Reading mutations in a minibinder against a universal stress protein

The target is a universal stress protein from Rhodobacterales, or possibly one domain of it: MEGYGAIRGRSDSIDRNQRDSTVERQCWGQLARKGRPMFSTILLSYDGSDHAQNALKAAAGLAKALNADLHLSHTPQIDTPTIVAGPFVSALEKPPTDEEVVEAGRHVVDQAKALAAKAGVEFKECHVGRGRPAQHTLADAEAIGADLIVMGRRGLGAVGALAMGSVSQAVSHGAKCACMTVV

The starting design is a minibinder of 68 residues: IDFEDFEDLEDFFVRNNLRIRFRKEDGNYVFDFTDKDGRGFEFRIRSDTKDWLELALELALVFLEEVR

A model of the two together, with the target as the first chain:
């Protein structure tokens, strides 16, 4: 029996698509939009800068769209007290207590929570720690099993400041999971 | 937003004055997305990740629809 529809005329478009990379030919985003889990645990590295606030908005939007857990990592910059004794700047510095670290970060964390609430999300946990921000961020990501780290590109100036900051560069190279650096 | 092939994707980005670039760097794929106002993101993922381009493009679509 010889009955054919007009559907056979599609072979030319298939041949055209085969000239491109196989990765580039897949229907972009269909699998992700159909509920395939892309990311389930997102860690935001946050310092309160303008770029970090843009990163927060992006992370919040992603967490909502992907139904993912959102965590905050913050490393407050704590000046060690200096005791001036005559001509010497003190060697009597001591490391801050855990309570002092948390208090030093409180203002930035409260800002982050307020911004997240405006975006309709809550942080599952806010991780405030000491040391170098990149090392703290990477440790938090590993501890929570983050599959995406989101951070600001840089704390410098105006729109168009595109150079990677030292923290974002260190996190991007040290991370075992995906990284997203927001401008 | 649904795309039928790579040409539709390129047309979408050009029509919206969006710039995308991607490269392989030190065992990672890197995807840069920038809009007309200089807003956007860099996405970095291990080069052995399955469907990495789909992940990057979905992030770009979510960024355009939910974040900007």
């Amino acid at each position: 029996m010889e009955g054919y529809g007009a559907i056979r005329g599609r072979s030319d478009s298939i041949d055209r698509n085969q000239r491109d990379s196989t990765v580039e030919r897949q229907c972009w985003g269909q699998l992700a939009r159909k509920g395939r889990p892309m990311f389930s645990t997102i860690l935001l590295s946050y310092d309160g800068s303008d770029h970090a606030q843009n990163a927060l908005k992006a992370a919040a939007g992603l967490a909502k769209a992907l139904n993912a857990d959102l965590h905050l990592s913050h490393t407050p910059q704590i000046d060690t007290p200096t005791i001036v004794a005559g001509p010497f700047v003190s060697a009597l510095e001591k490391p801050p207590t855990d309570e002092e670290v948390v208090e030093a970060g409180r203002h930035v964390v409260d800002q982050a929570k307020a911004l997240a609430a405006k975006a309709g999300v809550e942080f599952k946990e806010c991780h405030v720690g000491r040391g170098r921000p990149a090392q703290h961020t990477l440790a938090d990501a590993e501890a929570i099993g983050a599959d995406l780290i989101v951070m600001g590109r840089r704390g410098l100036g105006a729109v168009g400041a595109l150079a990677m900051g030292s923290v974002s560069q260190a996190v991007s190279h040290g991370a075992k999971c995906a990284c997203m650096t927001v401008v | 937003i649904d795309f039928e092939d790579f040409e539709d994707l390129e047309d979408f980005f050009v029509r919206n004055n969006l710039r995308i670039r991607f490269r392989k760097e030190d065992g990672n794929y890197v995807f840069d997305f920038t809009d007309k106002d200089g807003r956007g993101f860099e996405f970095r993922i291990r080069s052995d990740t399955k469907d990495w381009l789909e992940l990057a493009l979905e992030l770009a679509l979510v960024f355009l629809e939910e974040v900007r």

The binder's third strand pairs with a target strand, with binder Gly40, Glu42 and Arg44 making backbone hydrogen bonds to target Val183, Thr181 and Cys179. Alongside, its second helix covers a largely nonpolar target surface that includes Met38, Phe39, Ala58 and Leu62.

All structures and outcomes here are computed rather than measured, with each mutant's effect inferred from its predicted interface. Mutations are always in the binder, and each mutant is compared with the parent, the best design so far.

What does E7D/E66L do to the starting design?

Prediction: It is expected to impair binding and is set aside. Position 7, in the first helix, has no steady target contact either way. In the second helix, Glu66 lies against target Gly61, whereas Leu66 meets target Ala58, which loses its contacts with binder Phe63 and Val67. The leucine may displace useful packing.

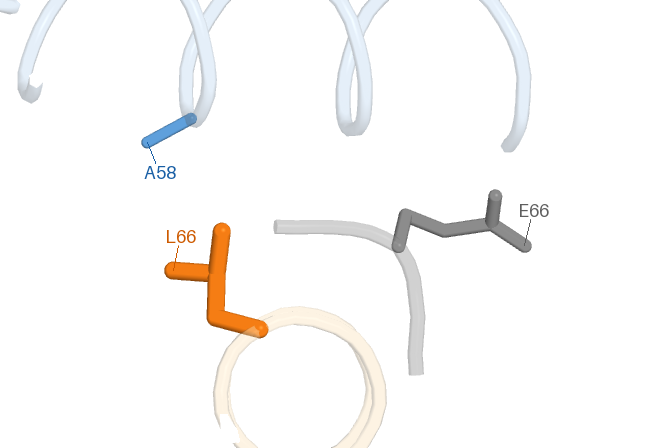
E66L beside target Ala58, with the parent overlaid on the new pose, the old side chain gray, the new one orange and the target blue. Only one of the repeated predictions is pictured each time, with dashes for its possible hydrogen bonds; some don't hold up in repeat predictions, and the text doesn't count them.

How does F13Y/L55K fare?

Prediction: Modelled binding stays about the same, so the parent stands. Position 13 makes no lasting contact before or after. Lys55, in the second helix, keeps leucine's contact with target Met38 and adds Phe39. Lysine's long hydrocarbon stem can plausibly stand in for leucine here.

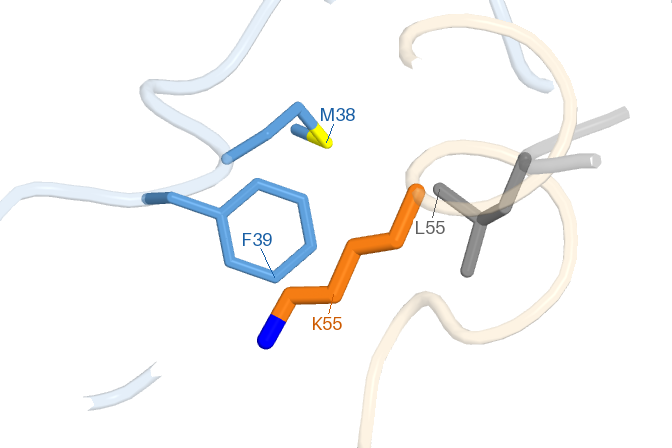
L55K with target Met38 and Phe39.

What about E4L/R39D/E54M?

Prediction: Little changes in predicted binding, and the mutant is not kept. Position 4 stays out of steady contact, loop position 39 still grazes target Val183, and helix position 54 brushes target Arg36 instead of Trp28. Even a new salt bridge from binder Arg15 to target Glu24 brings no net gain.

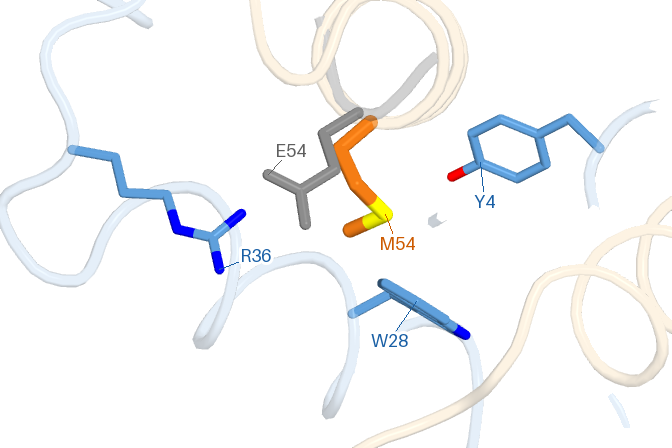
E54M near target Tyr4, Trp28 and Arg36, with the parent overlaid on the new pose.

What follows from F63D/E66Q, near the end of the second helix?

Prediction: The pair is predicted to impair binding severely and is dropped. The binder can no longer be placed with confidence, so only the old contacts offer clues. Phe63 rests on target Ala58, and a charged aspartate would probably be costly to bury there. The change at 66, next to target Gly61, may contribute.

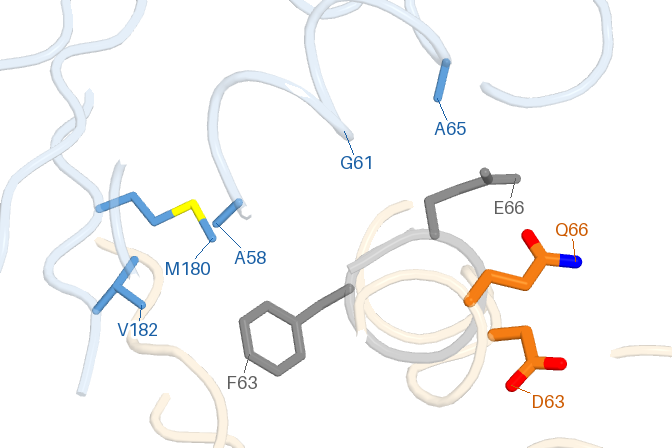
F63D/E66Q laid onto the parent's pose, with target Ala58, Gly61, Ala65, Met180 and Val182.

How does E42G/L55Q compare with the parent?

Prediction: Computed binding is impaired, and the parent stays. Gly42 keeps the backbone hydrogen bond to target Thr181, and Gln55 reaches target Phe39 as well as Met38, so the contacts do not explain the loss. Flexible glycine may destabilize the pairing strand.

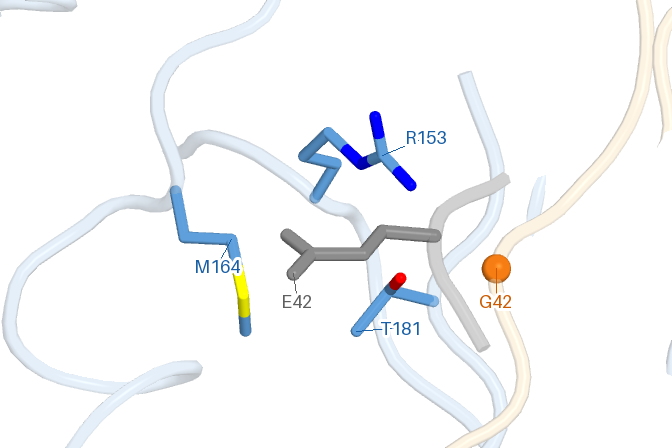
E42G with target Arg153, Met164 and Thr181.

What happens with D2Y/G38A, both in loops?

Prediction: This mutant is predicted to impair binding and is discarded. Neither residue at position 2 holds a target contact, and position 38 only skims target Val183 in both designs. The contacts give no clear cause, though the loop may need a backbone shape that glycine adopts more easily.

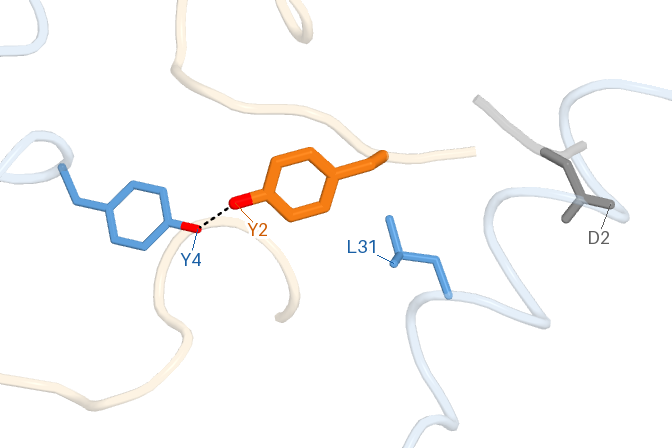
D2Y near target Tyr4 and Leu31, with the parent overlaid on the new pose.

What is the effect of E54Y/F63L in the second helix?

Prediction: Binding is expected to be impaired, so neither mutation is kept. Tyr54 settles against target Gln30, where glutamate only brushed Trp28. Leu63 meets target Leu62 and Met180 instead of Ala58, and binder Val67 also loses Ala58. As with E7D/E66L, disturbed packing around that alanine may be the cost.

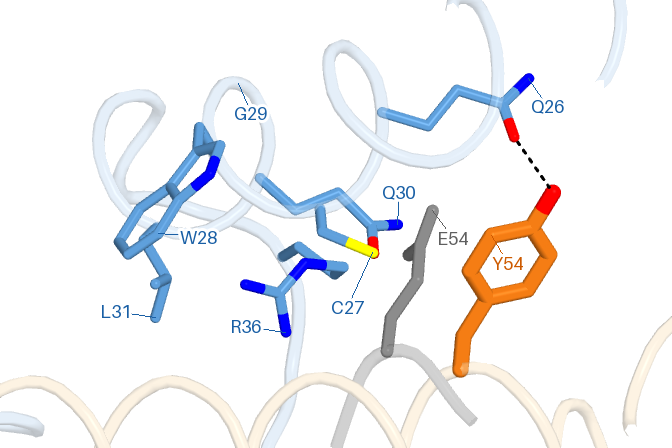
E54Y among target residues including Trp28, Gln30 and Arg36.

Where does R39Q/E42P/E66S lead?

Prediction: Predicted binding is greatly impaired, and the mutant is rejected. No reliable arrangement of the complex emerges. Proline is the natural suspect, because it lacks the amide hydrogen used in strand pairing, and Glu42 bonds through its backbone to target Thr181. The other two mutations cannot be cleared, however.

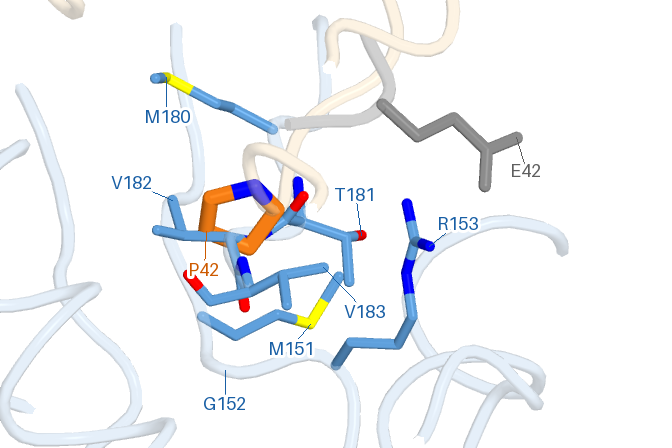
E42P laid onto the parent's pose, near target Arg153 and Met180 through Val183.

How does the design respond to F22R/D32Y, in the first and second strands?

Prediction: These mutations impair modelled binding and are left behind. Asp32 forms a salt bridge with target Arg153, whereas uncharged Tyr32 finds no steady partner, and binder Glu42 takes up the arginine. Binder Phe63 also leaves target Ala58. Position 22 has no regular target contact, so any effect there may come through the binder's fold.

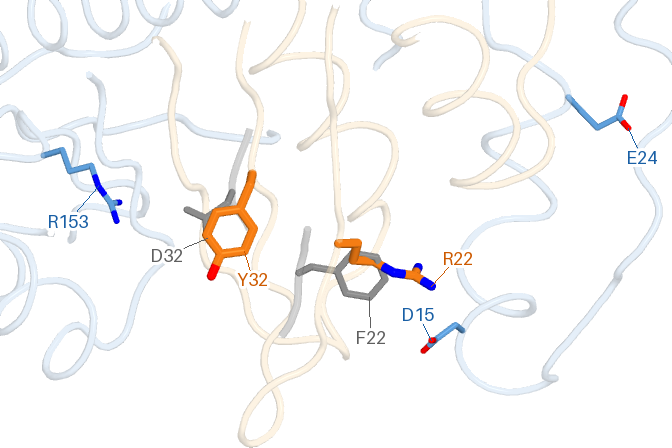
F22R/D32Y with target Asp15, Glu24 and Arg153.

What does E58S/L61M do in the second helix?

Prediction: Binding is predicted to be essentially unchanged, and the parent remains. Short Ser58 gives up glutamate's contact with target Met38 and only grazes Ala32, while Met61 gains a contact with target Trp28 that leucine lacked. Loss and gain may cancel.

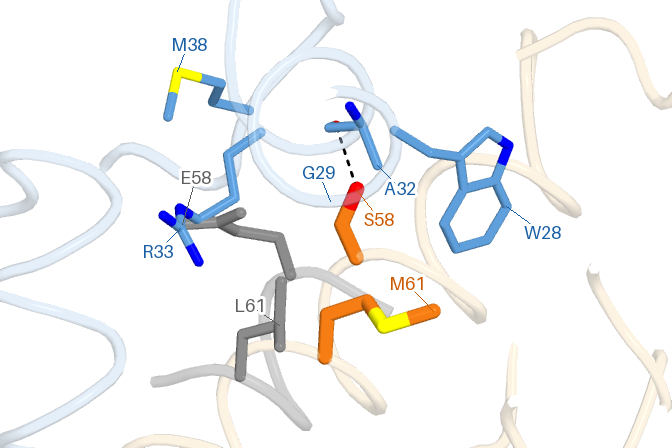
E58S/L61M near target Trp28, Ala32 and Met38.

What comes of F41Y/F43Y/E58F?

Prediction: It is expected to impair binding sharply and is not adopted. The binder sits in a different pose. In the pairing strand, position 41 leaves target Met180 and Val182 for Asn54, while position 43 moves from target Phe39 and Ala178 to Ala58, Met180 and Val182. Phe58 meets target Trp28, Leu31 and Leu66 instead of Met38. The combined bulk may not fit the original arrangement, but no single mutation can be blamed.

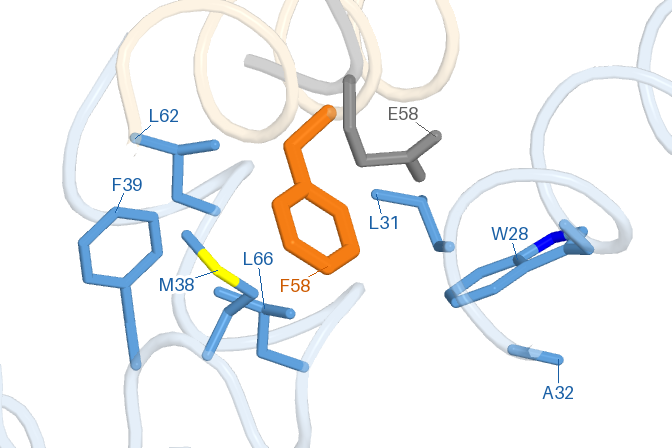
E58F among target residues including Trp28, Leu31, Met38 and Leu66.

How does D5N/F43L/L55K fare?

Prediction: It is predicted to improve binding and becomes the parent. Asn5, in the first helix, loses a faint contact with target Arg16. Leu43 only brushes target Ala178 and Cys179, where phenylalanine pressed against Phe39 and Ala178, and Lys55 again spans target Met38 and Phe39. Binder Arg46, Asp51 and Glu58 gain contacts with target Lys176, Met38 and Leu66, respectively. Since L55K made little difference alongside F13Y, the smaller residue at 43 may be helping the binder settle, though its effect is not isolated.

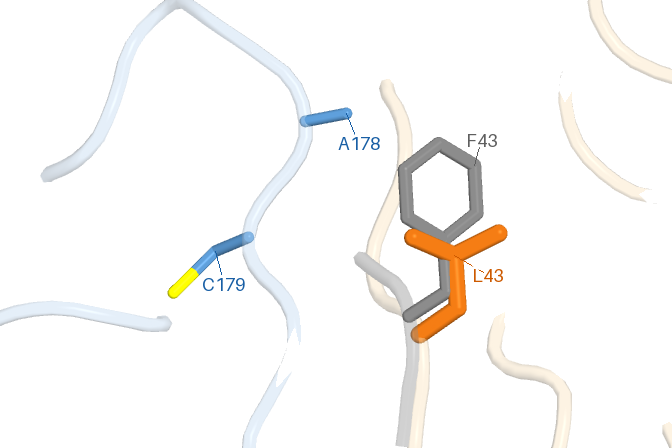
F43L beside target Ala178 and Cys179, with the previous parent overlaid on the new pose.

What does F41Y/E58Q do to this parent?

Prediction: Computed binding improves, and both mutations are carried forward. Tyr41 keeps phenylalanine's place on target Met180 and Val182. Gln58 stays against target Met38 and Leu66 and adds hydrogen bonds to the backbone of target Arg36 and Met38. Glutamine's amide can donate hydrogen bonds where charged glutamate cannot, which may explain the gain. F41Y also appeared in F41Y/F43Y/E58F, a reminder that a poor combination does not rule out each of its parts.

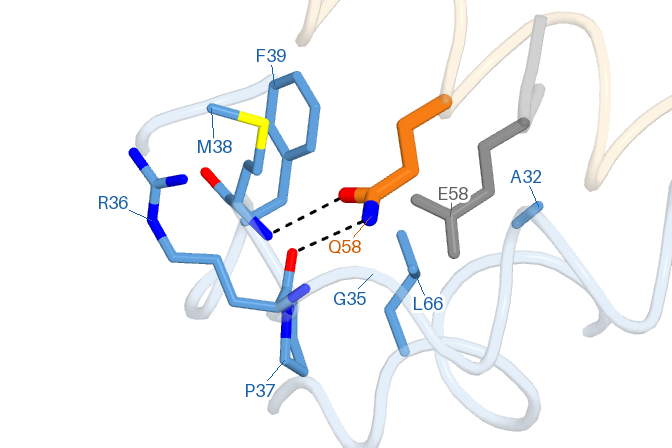
E58Q with target Gly35 through Phe39, Ala32 and Leu66.

What about R44V/V62I?

Prediction: Expected binding holds about level, so the parent is retained. Val44 keeps the backbone bond to target Cys179 but loses arginine's contact with Ser172. Ile62 adds target Leu66 to valine's Leu62 and Ala65, while binder Leu61 slips off target Ala32. These exchanges appear to balance.

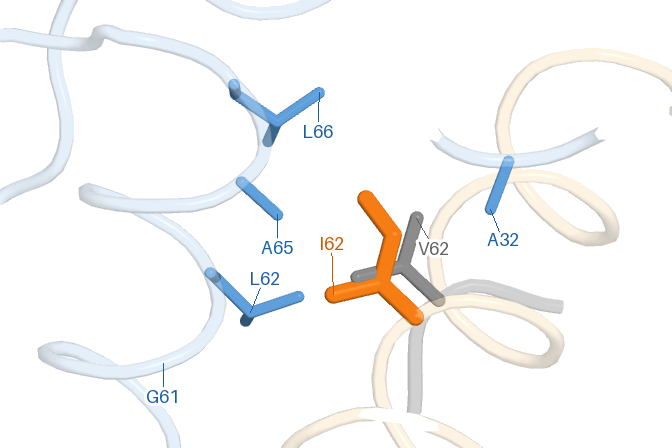
V62I near target Leu62, Ala65 and Leu66.

How does F12Y/G40E/Y41A compare?

Prediction: The mutant is predicted to impair binding and is not kept. Tyr12, in the first helix, loses phenylalanine's contact with target Trp28. Glu40 retains the backbone bond to target Val183, leans against it and adds a salt bridge to target Arg153. Ala41 still touches target Met180 and Val182, but a methyl group covers much less than a ring, and binder Leu59 leaves target Leu62. Lost nonpolar packing probably outweighs the new charge pair.

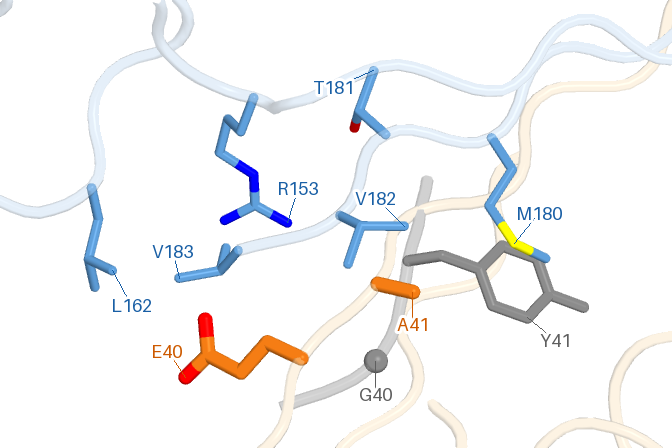
G40E/Y41A near target Arg153 and Met180 through Val183.

The best design overall carries D5N/F41Y/F43L/L55K/E58Q, has a confidently modelled interface and is predicted to bind better than the start: IDFENFEDLEDFFVRNNLRIRFRKEDGNYVFDFTDKDGRGYELRIRSDTKDWLEKALQLALVFLEEVR

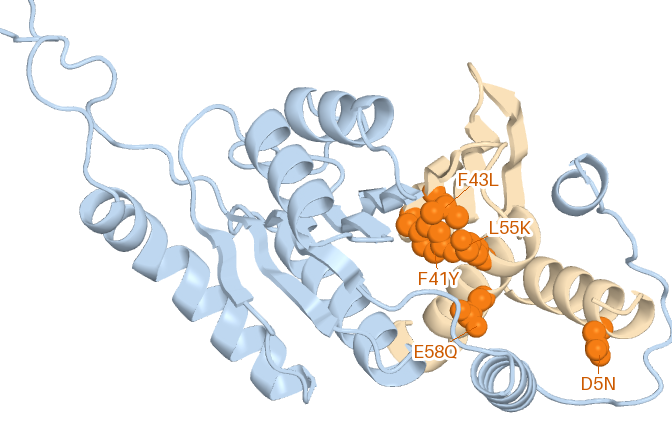
The final complex, with the target pale blue, the binder pale orange and the side chains that differ from the start as orange spheres.

The predictions favor a binder that pairs a strand with target Cys179, Thr181 and Val183 through the backbone of its positions 44, 42 and 40. On that strand they favor an aromatic ring at 41, over target Met180 and Val182, and leucine at 43, which ends up against Met180. In the second helix, the preferred design has a long-stemmed lysine at 55 across target Met38 and Phe39, and a hydrogen-bonding glutamine at 58 for the backbone of that target loop. Nonpolar residues at binder positions 59, 62, 63 and 67 cover the surface around target Ala58, Leu62 and Ala65.

Because the mutations came in groups, the warnings are inferences. The predictions argue against proline or glycine at binder position 42, alanine at 41, added bulk at 41, 43 and 58 together, and replacing binder Phe63 or Glu66, especially by putting a charge at 63. They also favor keeping binder Phe12 against target Trp28, and binder Asp32, which starts out paired with target Arg153.